# Designing a minibinder against a phosphopantetheine-binding protein

The target is a phosphopantetheine-binding protein from Actinomycetes.

Target sequence: MTATETAVAAMWAELLGVTPGSVDDDFFELGGQSLTMVRFLARVQETYGIELPVDLLFTGDFTVAEAARAIDRGRLEAAGDTEIAALLTELESLSDEDVLALLAEED

Starting binder: SPAEADERFDRKILALVEGYHDLLIVLAKRLRNRPGGREQLVRGYDKLAGRVERLGKEVKSPEIRREVDAILASMARFLAAELARQ

Structure prediction before any mutation:
Amino acid sequence: MTATETAVAAMWAELLGVTPGSVDDDFFELGGQSLTMVRFLARVQETYGIELPVDLLFTGDFTVAEAARAIDRGRLEAAGDTEIAALLTELESLSDEDVLALLAEED
Amino acid sequence: SPAEADERFDRKILALVEGYHDLLIVLAKRLRNRPGGREQLVRGYDKLAGRVERLGKEVKSPEIRREVDAILASMARFLAAELARQ
Repeated sequence: MTATETAVAAMWAELLGVTPGSVDDDFFELGGQSLTMVRFLARVQETYGIELPVDLLFTGDFTVAEAARAIDRGRLEAAGDTEIAALLTELESLSDEDVLALLAEED
Repeated sequence: SPAEADERFDRKILALVEGYHDLLIVLAKRLRNRPGGREQLVRGYDKLAGRVERLGKEVKSPEIRREVDAILASMARFLAAELARQ
């Protein structure tokens, strides 16, 4: 799990009383409802300062992985030009081997 | 099991590749209509797409490899459409 996926899973465990067993677990299949979804969106805004697009709720499964991707996209869209340039510089500095090693370390 | 570990690793590669696709879209929006932005976008695309292609070669699952290849194709189509807009 990525850091964002881990944070989402923790939020859902708190809000739903059930810890997701995998990044493929769906919010509504875990017992989520409209009120707990509103609370999740509020928690995302508190934690990351972004508003998730509401249409995520209507376009397919709302899994831990998909929520995390939406959060990461929102953070990129909110990032300033300096932050984007720094990210690209960091990506240029990493070899493919470095990237693969980092992925192997993620739990 | 080794097969489950391979699937998890392939899924991590896919997630990263999806992130690179999202980054390309954001980069295009930020560089649109800026002096030198077209050239910077092409350089960013070359780096991101090149890495996507190379990471795709590490994917063992044919199904996940096809998803990575589809993303690479989508990035190429996105760049072409963005350059035509200018």

All structures and effects on binding described here are computed predictions, not measurements.

## 1. E18→R/G44→H/L55→V

Per the model, E18→R/G44→H/L55→V probably enhances recognition of the target. In the binder's second helix, G44 has no steady partner, whereas histidine reaches target L88 and hydrogen-bonds to target E92. The smaller V55 keeps target L100 and trades V99 for D96. In the first helix, R18 still lies against target R69, now pairing like charges. The added reach of H44 may explain the gain, but no substitution is isolated. All three are carried forward.

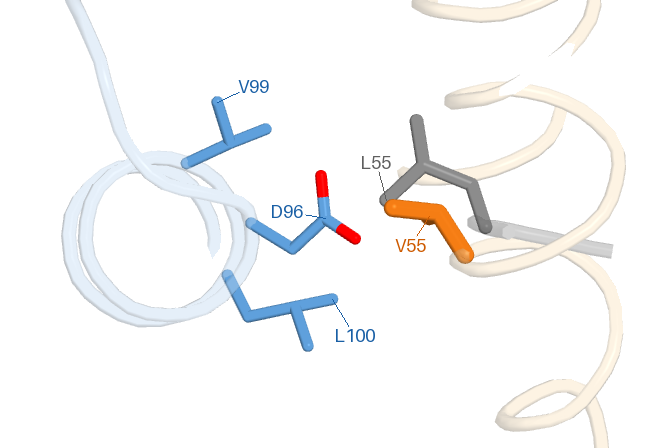
L55→V beside target D96, V99 and L100, with the old side chain gray, the new one orange and target residues blue. The close-ups each come from a single predicted structure, whose polar contacts are dashed; the text counts only contacts that most of the models share.

## 2. I13→L/L27→Y/K47→N

I13→L/L27→Y/K47→N seems to hurt predicted binding and is set aside. L13 settles against target L103, which isoleucine only grazes. Y27 extends the first helix's contact with target L88 to I84 and A85. N47 still touches target E92 but cannot form lysine's salt bridge. Tyrosine's bulk or the lost charge pair could be responsible; touching more residues does not guarantee a better fit.

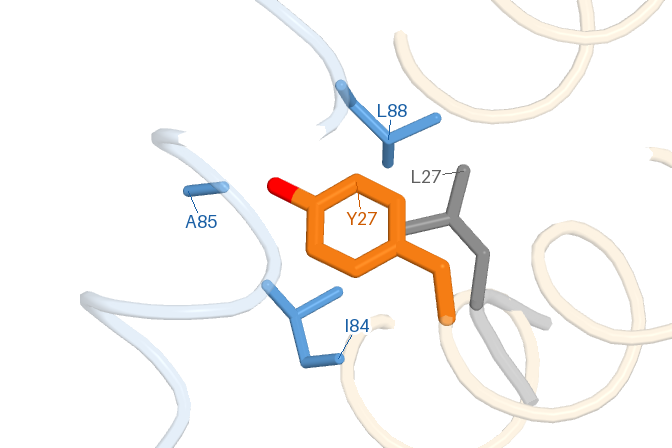
L27→Y with target I84, A85 and L88.

## 3. I13→L/K47→R

Consider I13→L/K47→R. It leaves predicted binding about the same and is not adopted. L13 again meets target L103, while arginine preserves both the packing and the salt bridge with target E92. Since L13 is tolerated here, the loss in variant 2 more likely comes from Y27 or N47.

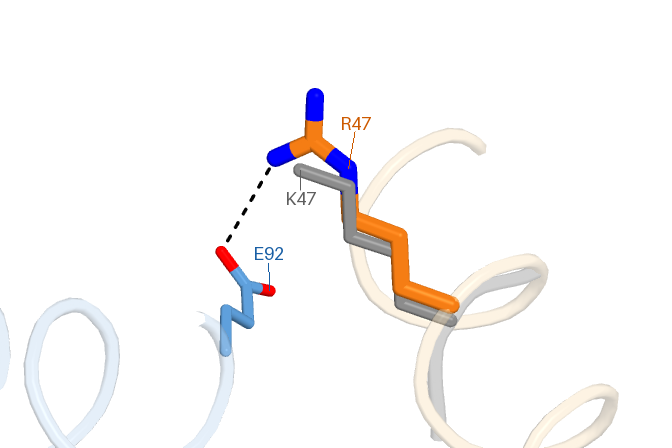
K47→R beside target E92.

## 4. R30→K/L31→Y

According to the model, R30→K/L31→Y probably leaves recognition intact. Near the end of the binder's first helix, R30 hydrogen-bonds to the backbone of target L76, E77 and A79 and pairs with D81. Lysine keeps only the A79 bond but adds packing on target I84. Y31 brushes target L88, where leucine has no steady contact. These additions may offset the lost bonds, but the best design so far stays unchanged.

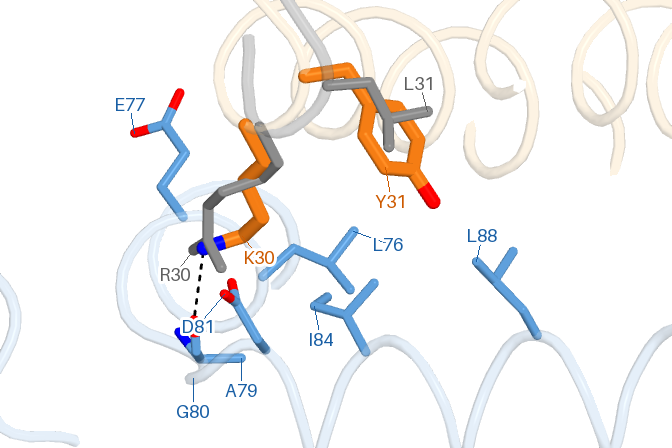
R30→K/L31→Y with target L76, E77, A79, D81, I84 and L88.

## 5. L16→R/R30→I/E58→L

L16→R/R30→I/E58→L appears to hurt predicted binding badly and is discarded. The binder shifts on the target. R16 gives up leucine's contact with target V99, packs against E90 and L103, and forms salt bridges with E90 and E106. L58 touches target L100 as glutamate does. I30 merely rests on target L76: unlike arginine or lysine, its side chain cannot donate hydrogen bonds. Losing that anchor, or putting a charge at position 16, may displace the binder.

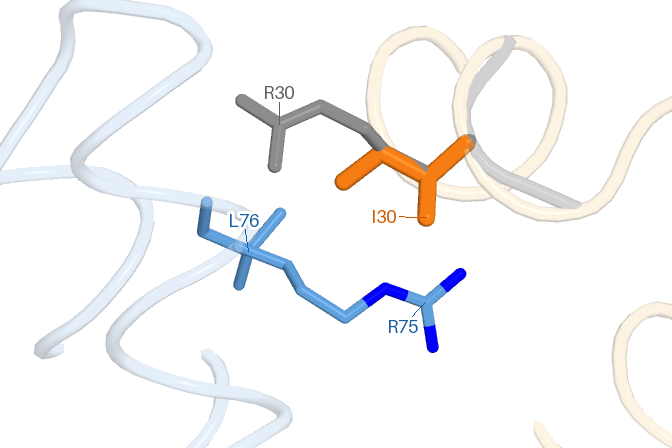
R30→I near target R75 and L76, with the old binder laid onto the new pose.

## 6. D22→E/R34→K

Take D22→E/R34→K next. It weakens predicted binding and is not kept. D22, in the binder's first helix, forms salt bridges with both target R69 and R73. The longer glutamate retains only the R73 bridge and packs against R69. In the binder's loop, K34 preserves the pairing with target D81. Aspartate's shorter reach therefore seems better suited to the two arginines.

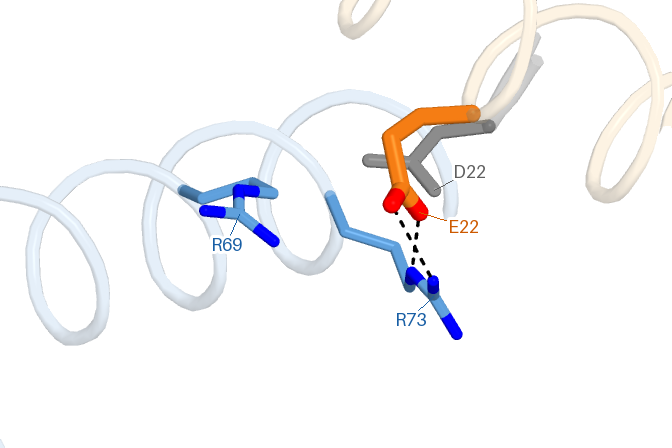
D22→E with target R69 and R73.

## 7. R18→E/K57→A

In the model, R18→E/K57→A probably makes little difference to recognition, and it is not retained. Restoring glutamate replaces the like-charge encounter with target R69 by a salt bridge, while neither residue at binder position 57 has a steady target contact. The apparently better charge match brings no gain, which suggests that R18 contributed little to variant 1.

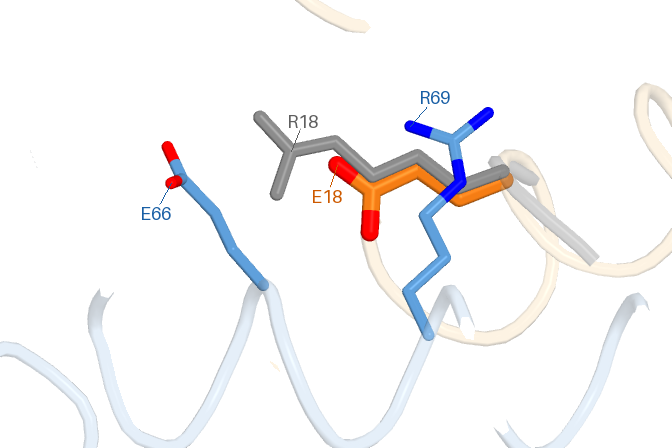
R18→E near target E66 and R69.

## 8. R11→Q/K12→D

R11→Q/K12→D seems to help predicted binding. Early in the first helix, Q11 replaces a salt bridge to target D24 with a hydrogen bond and adds packing on V23. D12 loses lysine's bond to the target L103 backbone and its bridge to D107. It still touches L103, and now packs on target M1 and hydrogen-bonds to its backbone.

These contacts do not readily explain the gain, since D12 also sits near the acidic target residues E5, E106 and D107. Both substitutions join the best design so far.

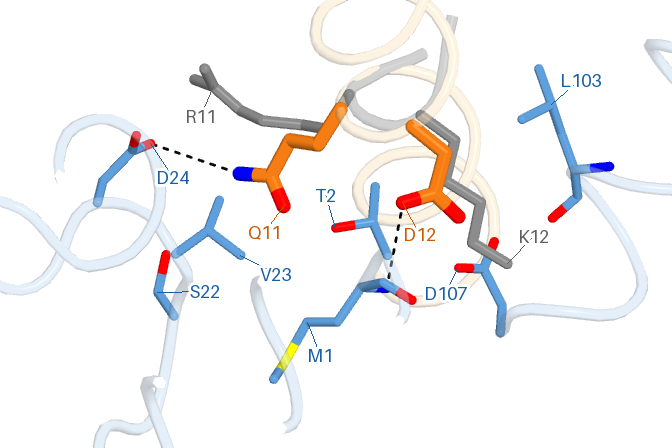
R11→Q/K12→D with target M1, V23, D24, L103 and D107.

## 9. R8→T/Y20→L/D22→V

Now consider R8→T/Y20→L/D22→V. It sharply reduces predicted binding and is dropped. With no reliable placement for the binder, only the former contacts can be read: R8 on target D107, Y20 on L91, and D22 with R69 and R73. Valine cannot balance those arginines, making it a plausible cause, although losing the aromatic ring at position 20 may also matter.

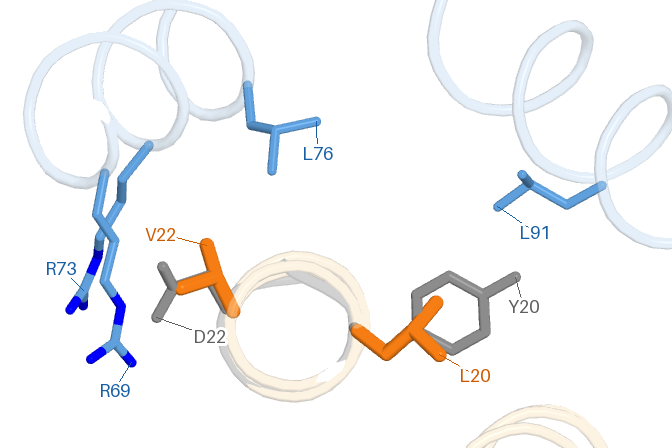
D22→V/Y20→L, laid onto the earlier design's pose, with target R69, R73, L76 and L91.

## 10. F9→L/V26→I/K47→M

Per the model, F9→L/V26→I/K47→M probably strengthens recognition. L9 keeps only target L103 from phenylalanine's contacts with L100, L103, A104 and D107, while binder I13 now packs on L100. I26 extends valine's contact with target L76 to E77. M47 gives up the salt bridge to target E92 but packs against both E92 and L91.

Better nonpolar fit is a reasonable inference, and position 47 evidently can do without a charge. All three substitutions are carried forward.

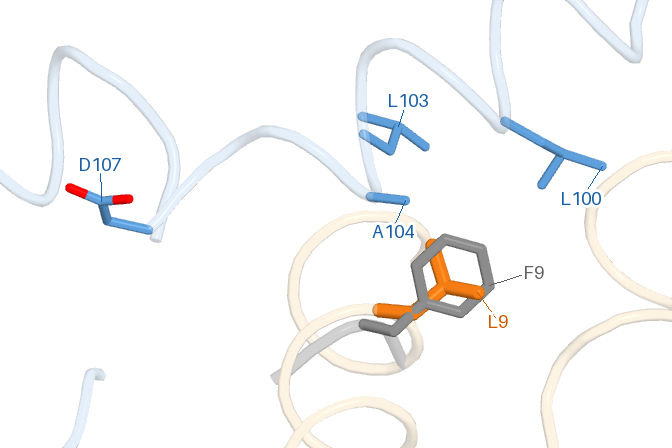
F9→L with target L100, L103, A104 and D107.

## 11. L9→E/L27→H

L9→E/L27→H appears to cost much of the predicted binding and is rejected. The model finds no convincing complex. Binder L9 and L27 previously rest on target L103 and L88, respectively, and both replacements bring polar groups to these leucines. Position 27 has now featured in two setbacks, each with a ring replacing leucine, though never alone.

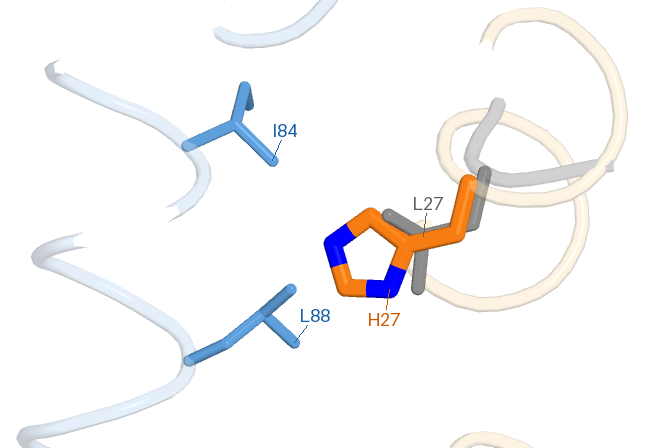
L27→H, laid onto the earlier design's pose, beside target I84 and L88.

## 12. R8→G/L9→P/R34→K

Turn to R8→G/L9→P/R34→K. Predicted binding hardly changes, and the best design so far stands. G8, like arginine, only skims target D107. P9 leaves target L103 and also just brushes D107, while K34 maintains the bridge to target D81.

Tolerance of two residues that disfavor helices suggests that this end of the binder bears little load. It also points toward H27 in variant 11 and E22 in variant 6, although glutamate at position 9 could be harmful in its own right.

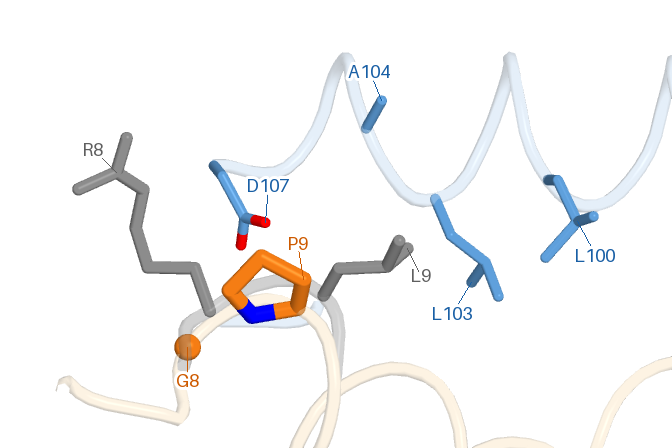
R8→G/L9→P with target L100, L103, A104 and D107.

## 13. M47→R/V55→A

By the model's account, M47→R/V55→A probably impairs recognition severely, and it is not kept. The binding arrangement becomes uncertain. Beforehand, M47 lies against target L91 and E92, and V55 against D96 and L100. Arginine at 47 is tolerated in variant 3, albeit in a different background, so alanine may be too small to maintain the second helix's packing.

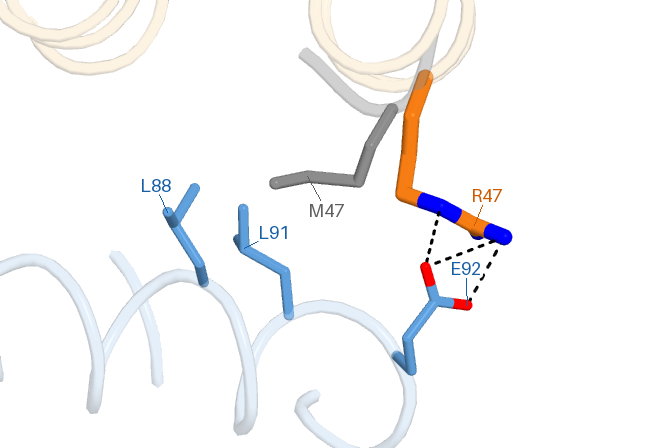
M47→R with target L88, L91 and E92.

## 14. Q11→I/D22→E/R54→E

Q11→I/D22→E/R54→E seems very damaging to predicted binding and is abandoned. No dependable pose emerges. Q11 formerly touches target V23, D22 bridges target R69 and R73, and R54 pairs with target D96. Reversing the charge at position 54 would be expected to repel D96, possibly compounding the poorer fit of E22 suggested by variant 6.

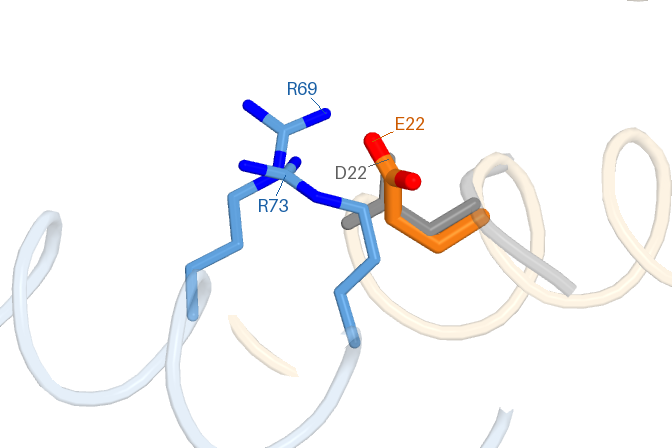
D22→E, laid onto the earlier design's pose, with target R69 and R73.

## 15. A15→R/M47→I/R51→F

Consider A15→R/M47→I/R51→F. It greatly weakens predicted binding and is set aside. The binder can no longer be positioned with confidence. In the best design so far, A15 lies lightly against target T2 and E5, and M47 covers L91 and E92. R51, in the second helix, hydrogen-bonds to the backbone of target L91 and L94, pairs with D96 and packs on V99. Phenylalanine can supply none of those polar bonds, though bulk at 15 or branching at 47 could also contribute.

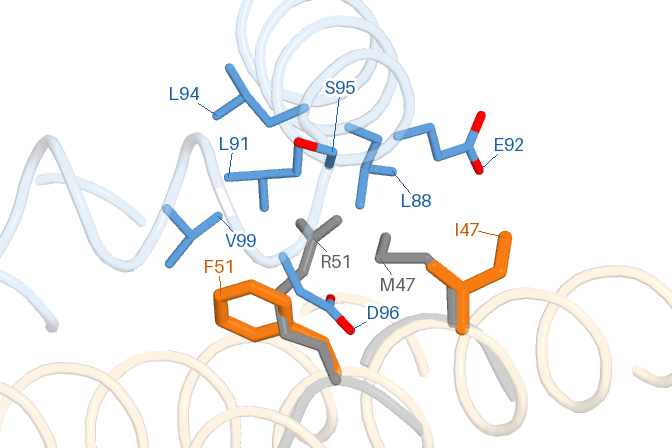
M47→I/R51→F, laid onto the earlier design's pose, with target L91, E92, L94, D96 and V99.

## 16. I13→A/R30→S/R51→K

Per the model, I13→A/R30→S/R51→K probably impairs recognition substantially, and it is not adopted. Again the complex is poorly defined. Alanine shrinks the side chain that meets target L100, and serine is probably too short to reproduce R30's bonds around target L76 to D81. K51 preserves the charge facing target D96 but lacks arginine's broad hydrogen-bonding group. Their separate effects cannot be resolved.

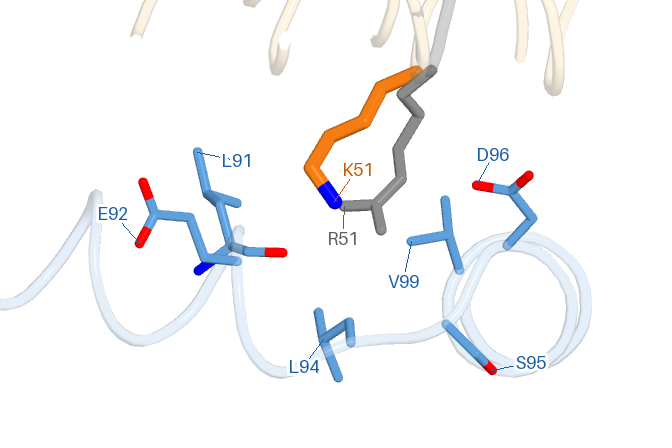
R51→K, laid onto the earlier design's pose, with target L91, L94, D96 and V99.

## What the predictions favor

The best design overall is variant 10, which combines F9→L/R11→Q/K12→D/E18→R/V26→I/G44→H/K47→M/L55→V. Its interface is modelled with confidence, and its predicted binding is far better than the starting binder's.

Final binder: SPAEADERLDQDILALVRGYHDLLIILAKRLRNRPGGREQLVRHYDMLAGRVERVGKEVKSPEIRREVDAILASMARFLAAELARQ

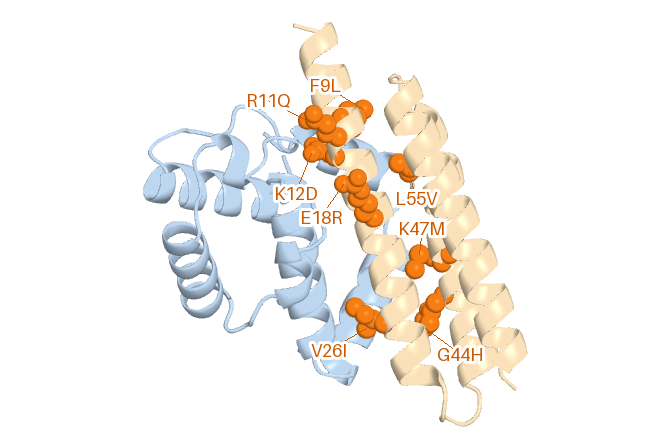
The whole final complex, with the target pale blue, the binder pale orange and side chains that differ from the start as orange spheres.

The predictions favor two helices covering the target's exposed leucines. Binder L23 and I26 meet target L76, L27 and H44 meet L88, Y20 and M47 meet L91, I13 and V55 meet L100, and L16 meets L103. Medium-sized nonpolar side chains suit most of these sites.

Around this surface, the favored polar anchors are a short acid at binder position 22 for target R69 and R73, a long basic residue at 30 for the backbone near target A79, and arginines at 51 and 54 for target D96, with R51 also bonding to the backbone. Binder position 34 accepts arginine or lysine opposite target D81, and positions 8, 9 and 18 appear more permissive.

Because every variant combines substitutions, the cautions remain inferences: avoid lengthening or neutralizing binder D22, putting a ring at 27, shrinking 13 or 55 to alanine, removing the basic group at 30, replacing R51, or placing an acid opposite target D96.